The target was bS18, a protein of the small subunit of the bacterial ribosome. Its site combined short helices with neighbouring loops, offering an antibody Fv both hydrophobic side chains and charges of either sign.

Target sequence: MMNSKKRQKLIRPVPRNCLFCNTKSEPDYKDVGILQKYVTERGKLLGRGRTGMCCKHQRRLARSVKHARHVALLPFVIRA

Starting Fv: VH: QVQLQESGPGLVKPSETLSLTCTVSGYNTSKKPNLNWIRQPFGKGLEWMGYIHTDGDAKFNPSLKNRVTISRDTSKNQFSLKLSSVTAADTAVYYCARTHKRAALDYWGQGTTVTVSS VL: DIQMTQSPSSLSASVGDRVTITCRASQDILVILNWYQQKPGKAPKLLIYYDDILDSGVPSRFSGSGSGTDYTFTISSLQPEDIATYFCQQISSPPFTFGGGTKLEIK

Structure prediction before any mutation:
Amino acid sequence: MMNSKKRQKLIRPVPRNCLFCNTKSEPDYKDVGILQKYVTERGKLLGRGRTGMCCKHQRRLARSVKHARHVALLPFVIRA
Amino acid sequence: QVQLQESGPGLVKPSETLSLTCTVSGYNTSKKPNLNWIRQPFGKGLEWMGYIHTDGDAKFNPSLKNRVTISRDTSKNQFSLKLSSVTAADTAVYYCARTHKRAALDYWGQGTTVTVSS
Amino acid sequence: DIQMTQSPSSLSASVGDRVTITCRASQDILVILNWYQQKPGKAPKLLIYYDDILDSGVPSRFSGSGSGTDYTFTISSLQPEDIATYFCQQISSPPFTFGGGTKLEIK
């Protein structure tokens, strides 16, 4: 009997309470203090489960963090 | 310079509708503000009444039991607050305040006092 | 609704003292909390947003800290012009509730 793993339907998290939607604000790469609230001690961006963001704003947050790293306002991820 | 100014009658009779206007000036009109209404009874704390977004979406404090309406007049760069069926408990200073892109109330009007009295 | 419990409700301190005010949220607000100063007869003024970020032009003696449900506002060395009522506000979830306020006076 073949033991196939059943595909589980991915349950997308429903945005719980996206701050940027609720306030009609947007992530900005220049707002380092705000961006730092969404990265770990090692500089990794928090996932949507932790941020509560909708998909749109999570992507924009990620882009803002990437931009801030490139202009040396935030460090790149530290894996050690 | 961004400025917000509340205007409207300072005296309203019980059971009537309180109506206030917030006029926004000194702002790039392509970045029209999202507006909040906040009130403060004398010697008491602040109560968030609701907001309206630039797209017309609005949210209201449930404590006001659907008595509150916030609307926007884009042609005049003005926002309105209406509070129906007022009582003496609605006597307060009323503020309009802008939500900045950093999710904070960074500009406030000077406030206008509304007294509910016979 | 998220309730914000602010303490103390009033406070007397001397010039130069370190002043601490706390706000406790009824649930995790993910550091999405602002602090406002209101001088007598004036509208509130934003001091601190996102827990610990000073608004432009705010003196460095003002600071914030906290996480989860517990947040603290500090004035490192009280000045005479700091006489005011201070409010916290959560903006994590509507309705965007304020703390009850702390009236700060000079001894």

Residues marked HC or LC belong to the antibody's heavy or light chain, and all others to the target. Numbering is sequential along each chain. All structures and effects on binding were computed, and none was measured.

In the starting model, the HC lay along Asn22 to Ser25 and formed salt bridges with Lys24 and Asp31. The LC covered Leu19 and the helical surface of Gly33, Ile34, Lys37 and Tyr38, and also reached Asn17 and Asn22. Each variant was compared with the parent sequence, meaning the best design up to that point.

The swap HC N34S, in CDR-H1, left predicted binding essentially unchanged. The asparagine had hydrogen-bonded to the Thr23 backbone and rested against Lys24, whereas the shorter serine only grazed Thr23. That hydrogen bond apparently contributed little, perhaps because water could replace it. The parent sequence was kept.

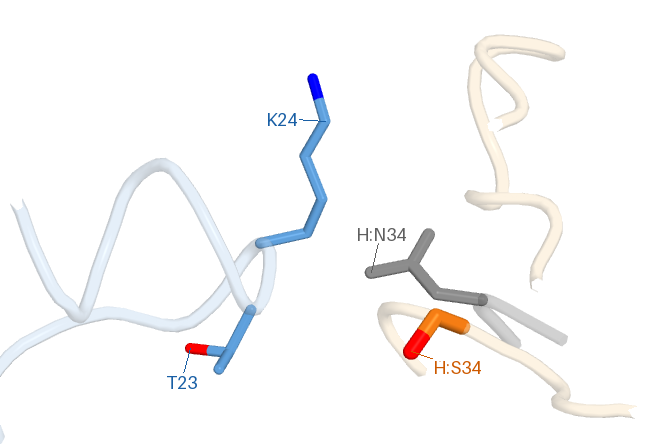
HC N34S beside Thr23 and Lys24, with the old side chain in gray, the new one in orange and target residues in blue. These views use one predicted model apiece and draw its polar contacts as dashes; the text goes by what most predictions agree on, which may be fewer bonds.

With LC I53L, in CDR-L2, predicted binding was improved. Leucine kept the isoleucine's contacts with Gly33 and Ile34 and extended to Lys37, although LC Val31 lost its own contact with that lysine. Moving the branch one carbon outward probably fitted the helix surface better without sacrificing hydrophobicity. The swap was carried forward.

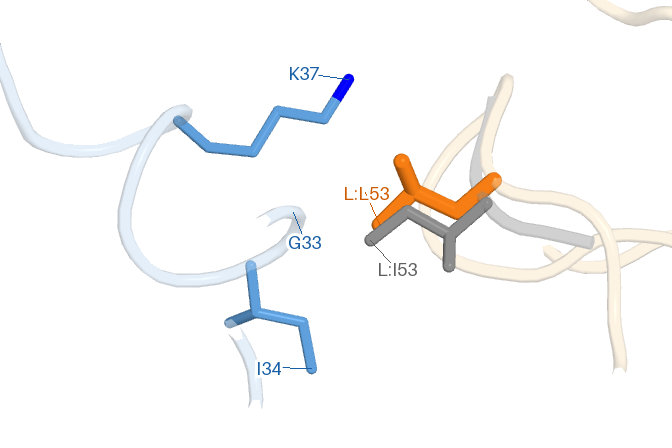
LC I53L with Gly33, Ile34 and Lys37.

LC S92F, in CDR-L3, made no appreciable difference to predicted binding. The serine had made backbone hydrogen bonds with Asn17 and Asn22. Phenylalanine retained the bond to Asn17 and found nothing for its ring to pack against, suggesting that the side chain mattered little here. It was not adopted.

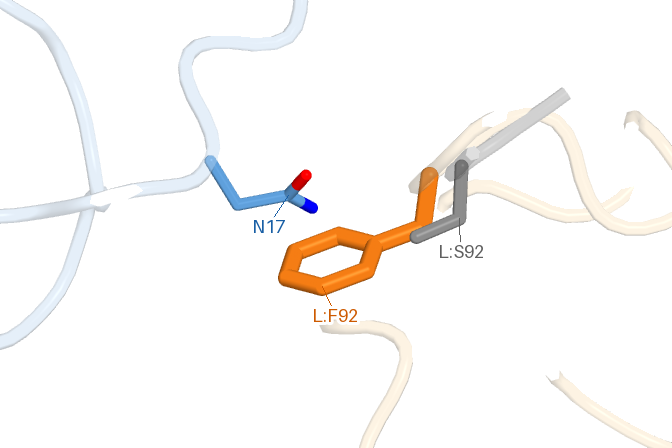
LC S92F next to Asn17.

Together, LC I32F, Y50F and D52Q were predicted to diminish binding sharply. In the parent sequence, LC Ile32 touched Leu19, LC Tyr50 lay against Leu19, Ile34 and Lys37, and LC Asp52 formed a salt bridge with Lys37. The variant could not be placed reliably on the target. Added bulk, a missing hydroxyl or the lost charge could each have contributed, and all were discarded.

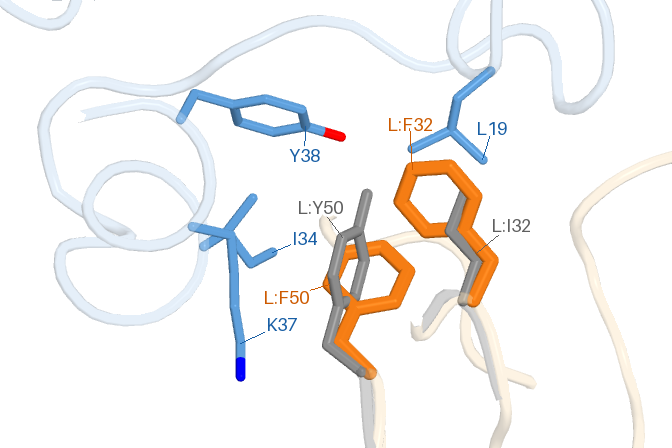
LC Y50F and I32F, overlaid on the parent pose, with Leu19, Ile34, Lys37 and Tyr38.

Predicted binding was reduced by HC D55Y, in CDR-H2. The aspartate had paired with the positive charge of Lys24, which a large neutral ring cannot do. The modelled complex was too uncertain to show the tyrosine's contacts, but the lost salt bridge was a plausible cause. Aspartate stayed.

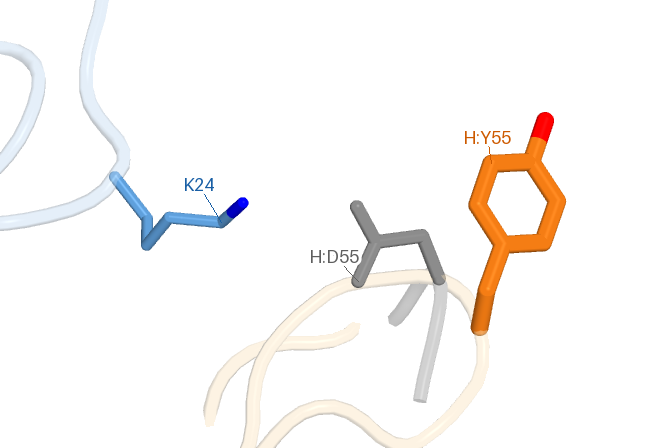
HC D55Y near Lys24, superimposed on the parent pose.

LC Y50P greatly reduced predicted binding and was rejected. The tyrosine had spanned Leu19, Ile34 and Lys37, with a backbone hydrogen bond to the lysine. Proline offers far less surface and constrains the main chain, so it may have both emptied this patch and distorted CDR-L2. No dependable binding geometry emerged.

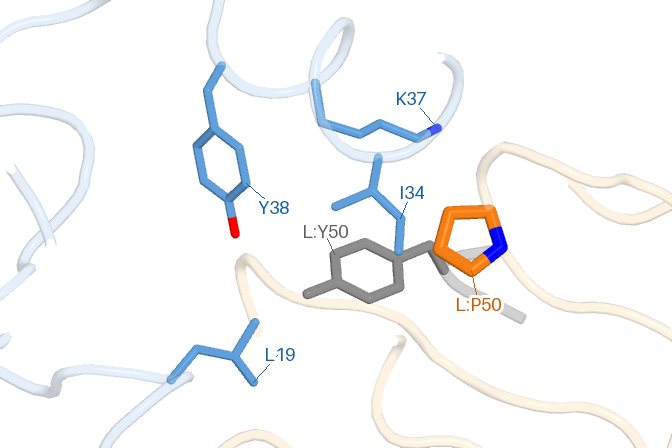
LC Y50P, set onto the parent pose, with Leu19, Ile34, Lys37 and Tyr38.

For the combination of HC K101R, HC A103G and LC D55Q, predicted binding was reduced. In CDR-H3, the lysine had simply rested against Asp31, while arginine formed salt bridges with Asp28 and Asp31 but also approached the like charge of Lys30. Glycine gave up most of the alanine's contact with Thr23. LC position 55 had no lasting target contact in either form, and LC Ile91 gained one with Leu19. Repulsion or lost packing may have outweighed the gains, and the set was dropped.

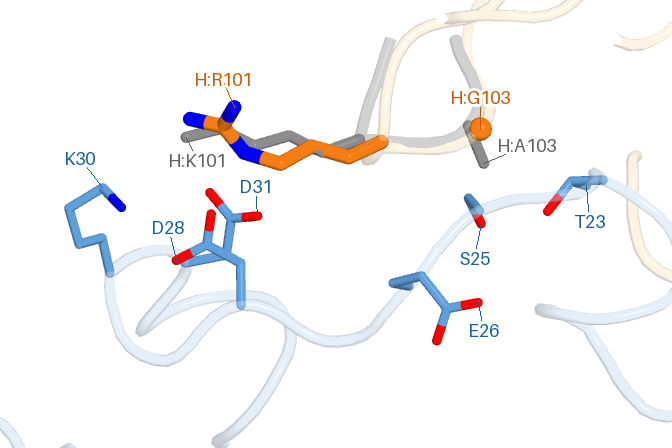
HC K101R and A103G with Thr23, Asp28, Lys30 and Asp31.

The swap LC D52E was predicted to diminish binding. Glutamate preserved the charge that had paired with Lys37 but added a methylene group, and the variant's placement became uncertain. The salt bridge therefore seemed to depend on side-chain length as well as charge. The parent sequence kept its aspartate.

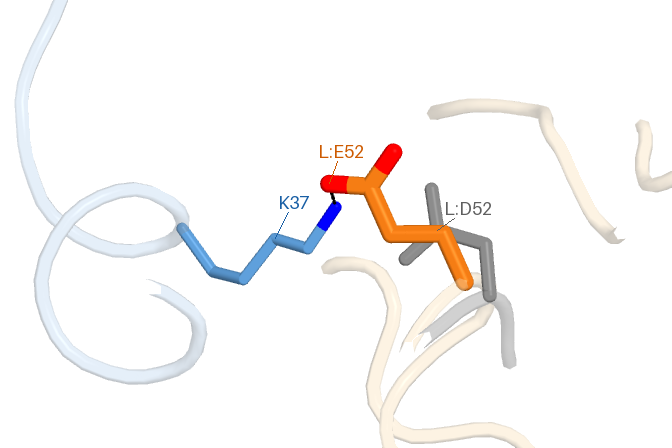
LC D52E and Lys37.

With LC Y50K, predicted binding was severely reduced, and no trustworthy complex was obtained. A flexible, charged chain was probably a poor substitute for a flat ring against Leu19 and Ile34, and it may also have been repelled by Lys37. Tyrosine was retained.

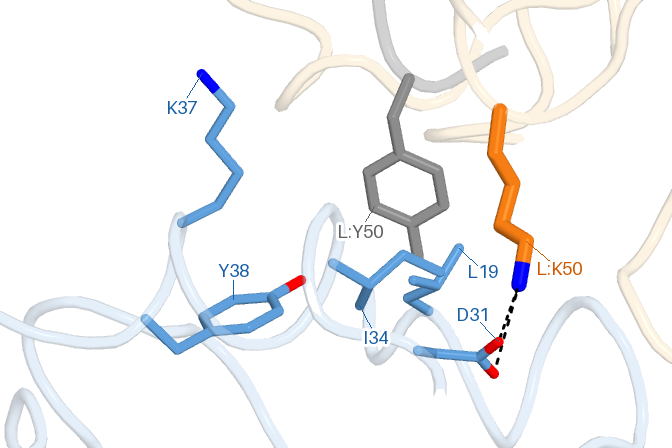
LC Y50K amid Leu19, Asp31, Ile34, Lys37 and Tyr38.

A variant carrying HC Y51H, LC V31W and LC D52Q showed reduced predicted binding. The tyrosine had hydrogen-bonded to the Asn22 backbone and leaned on Lys24, but histidine only brushed Asn22. Glutamine still touched Lys37, without the aspartate's salt bridge, and LC Leu53 lost contact with that lysine. Tryptophan, however, covered Lys37 and Tyr38 where valine had hardly reached Lys37, and LC Leu30 met Thr51. The polar losses may have outweighed this extra packing. None of the swaps was kept.

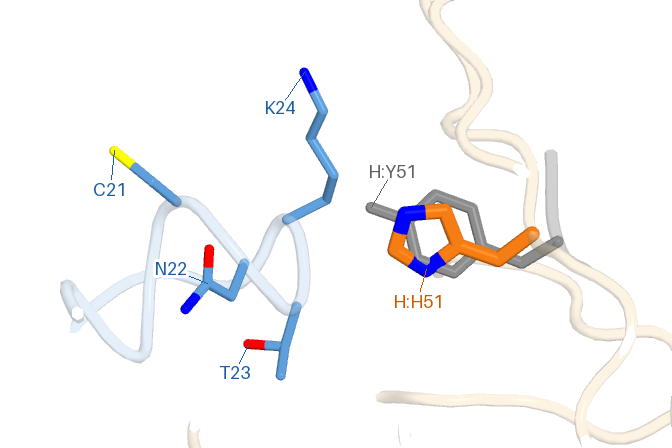
HC Y51H beside Cys21, Asn22, Thr23 and Lys24.

LC P94L, in CDR-L3, was predicted to boost binding. Leucine lay against Asn22 as proline had, but new contacts appeared nearby, between LC Ile91 and Leu19 and between LC Phe96 and Thr23. Releasing the proline's constraint may have let the loop settle closer to the target. This variant became the parent sequence.

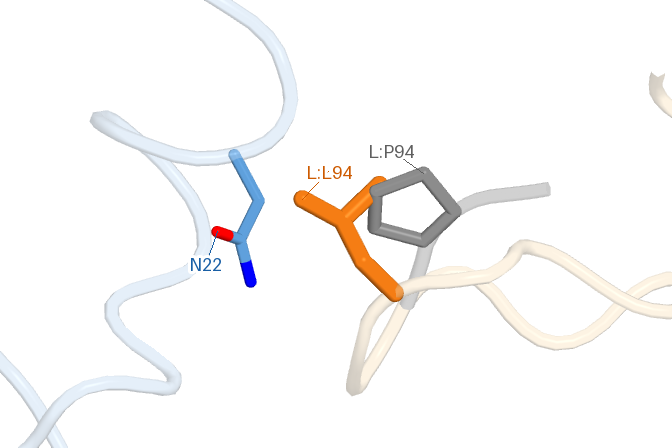
LC P94L against Asn22.

When HC N34R, HC A103V and LC F96L were combined, predicted binding was reduced. Arginine kept the asparagine's hydrogen bond to the Thr23 backbone and added one to the Lys24 backbone, while valine touched Leu19 and Thr23 as alanine had. Leucine lost the phenylalanine's contacts with Asn22 and Thr23. Elsewhere, HC Tyr51 left Lys24, and HC Lys101 lost a salt bridge with Asp28. Larger side chains may have disturbed their neighbours, or the ring may have been missed. The variant was set aside.

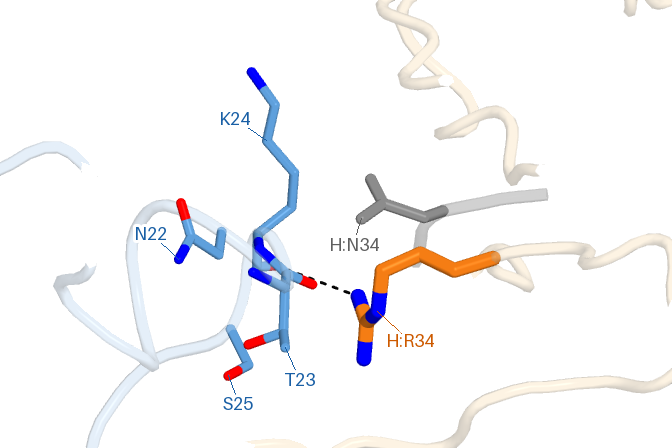
HC N34R with Asn22, Thr23, Lys24 and Ser25.

HC R102N with LC Y50R and LC S93R was predicted to diminish binding. HC Arg102 had paired with Asp31 and covered Ile34, both of which asparagine merely skimmed. LC Arg50 took over the salt bridge to Asp31 and still touched Ile34, but lacked the tyrosine's contacts with Leu19, Lys37 and Tyr38. LC Arg93 rested on Asn17 as serine had. CDR-L1 gained contacts with Lys37 and Tyr38, yet the salt bridges from LC Asp52 to Lys37 and from HC Lys101 to Asp28 disappeared. The rearrangement apparently failed to compensate, and the parent sequence stood.

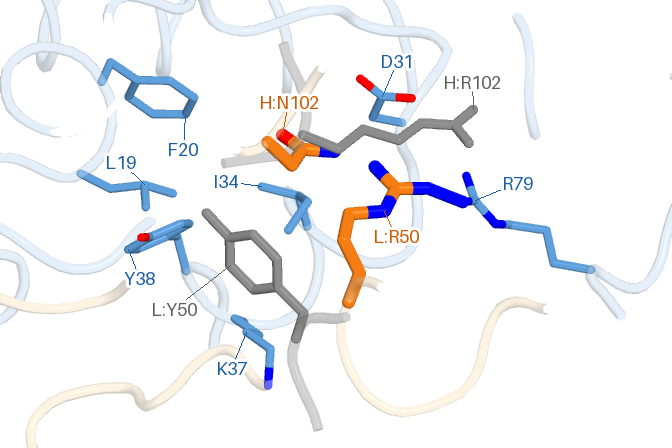
LC Y50R and HC R102N among Leu19, Asp31, Ile34, Lys37 and Tyr38.

Predicted binding was improved by LC V31F, in CDR-L1. Valine had reached only Lys37, whereas phenylalanine lay against both Lys37 and Tyr38. LC Asp51 also gained a salt bridge with Lys37, although LC Tyr50 lost a hydrogen bond to Tyr38. A ring probably suited the lysine's aliphatic stem and the adjacent aromatic surface. Tryptophan had made the same contacts earlier, but its companion swaps obscured its effect. Phenylalanine was carried forward.

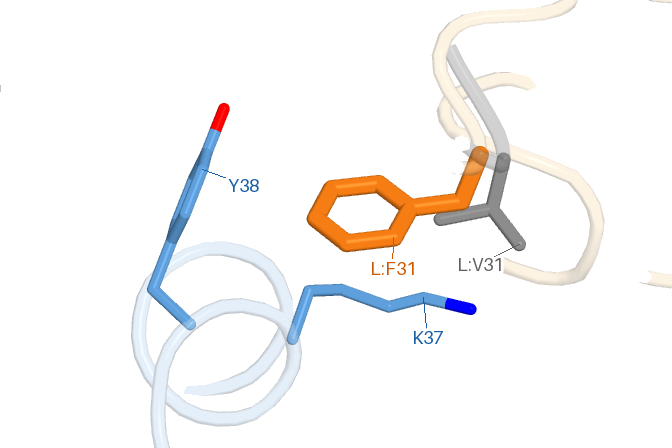
LC V31F with Lys37 and Tyr38.

The set HC N34T, HC H100S and LC I32V was predicted to boost binding. Threonine gave up the asparagine's hydrogen bond to Thr23 and only lightly touched Thr23 and Lys24. Serine lost the histidine's faint contact with Ser25, and valine stayed on Leu19 as isoleucine had. These contacts did not explain the gain, and no single swap could be credited. All three entered the parent sequence.

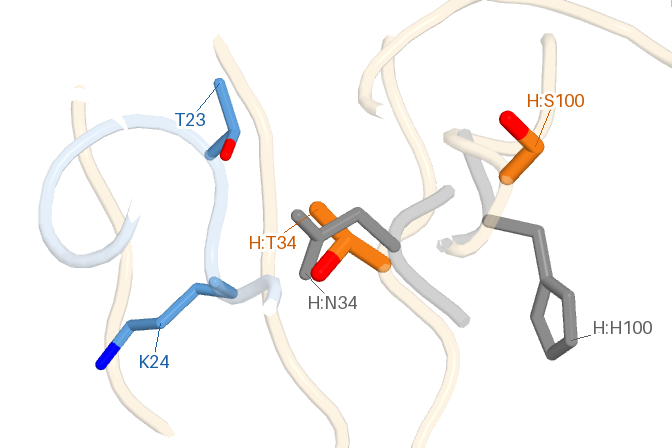
HC N34T and H100S near Thr23 and Lys24.

With HC K101R alone, predicted binding was about the same, and lysine was kept. The lysine already paired with Asp28, and arginine added a salt bridge to Asp31, which may have been redundant with that of HC Arg102. This hinted that the earlier combination containing it had suffered from its other swaps, although the parent sequence had since changed.

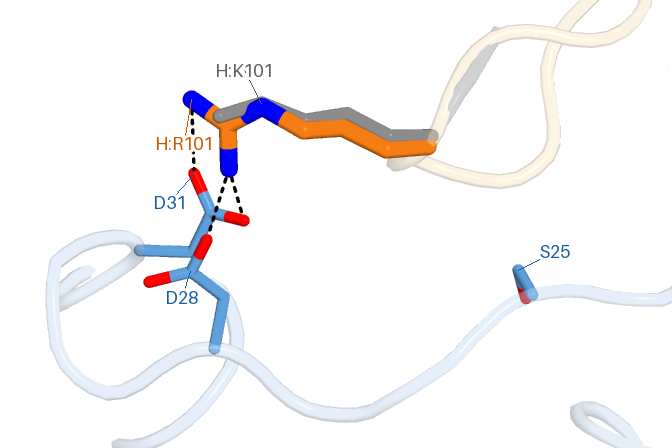
HC K101R with Ser25, Asp28 and Asp31.

HC T99N, in CDR-H3, left predicted binding effectively unchanged. Both side chains made only glancing contact with Thr23, and new packing between HC Thr34 and Lys24 brought no evident benefit. The position seemed peripheral, and threonine remained.

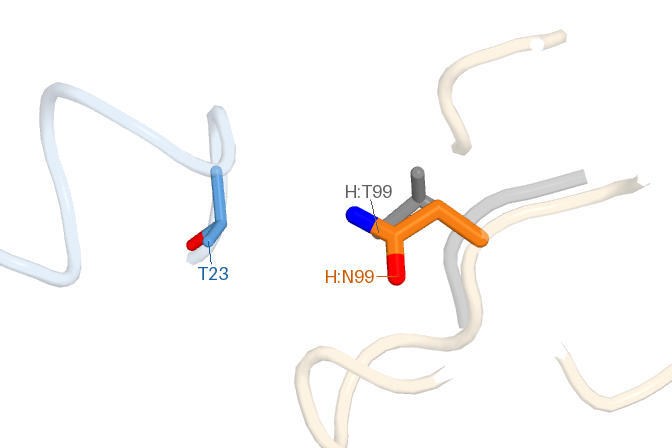
HC T99N beside Thr23.

The best design overall carried HC N34T and H100S together with LC V31F, I32V, I53L and P94L. Its predicted binding was greatly improved over the start, although the modelled interface was only moderately certain.

Best design: VH: QVQLQESGPGLVKPSETLSLTCTVSGYNTSKKPTLNWIRQPFGKGLEWMGYIHTDGDAKFNPSLKNRVTISRDTSKNQFSLKLSSVTAADTAVYYCARTSKRAALDYWGQGTTVTVSS VL: DIQMTQSPSSLSASVGDRVTITCRASQDILFVLNWYQQKPGKAPKLLIYYDDLLDSGVPSRFSGSGSGTDYTFTISSLQPEDIATYFCQQISSLPFTFGGGTKLEIK

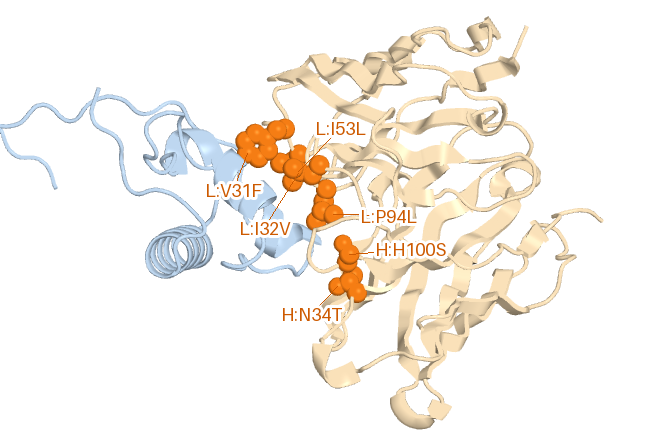
The final complex, with the target in pale blue, the binder in pale orange and side chains that differ from the start as orange spheres.

The predictions favored a hydrophobic and aromatic cover over Leu19, Ile34, Lys37 and Tyr38. Tyrosine at LC 50 was its centre, flanked by phenylalanine at LC 31 and leucine at LC 53. Leucine at LC 94 was preferred to proline against Asn22, alongside LC Phe96 and HC Tyr51.

Around that cover, they favored complementary charges: short acidic side chains at LC 52 for Lys37 and at HC 55 for Lys24. In the final model, LC Asp51 and HC Asp57 reinforced these pairs, and LC Asp28 met Arg50. Basic residues at HC 101 and 102 faced Asp28 and Asp31, with lysine or arginine serving equally at HC 101. Small polar residues sufficed at HC 34 and 99.

The predictions disfavored proline or lysine at LC 50, a longer acid at LC 52 and tyrosine in place of HC Asp55. Extra hydrogen bonds or salt bridges did not in themselves improve predicted binding, whereas the single swaps that did so all came with added packing while preserving LC Tyr50 and the acidic partners of the target's lysines.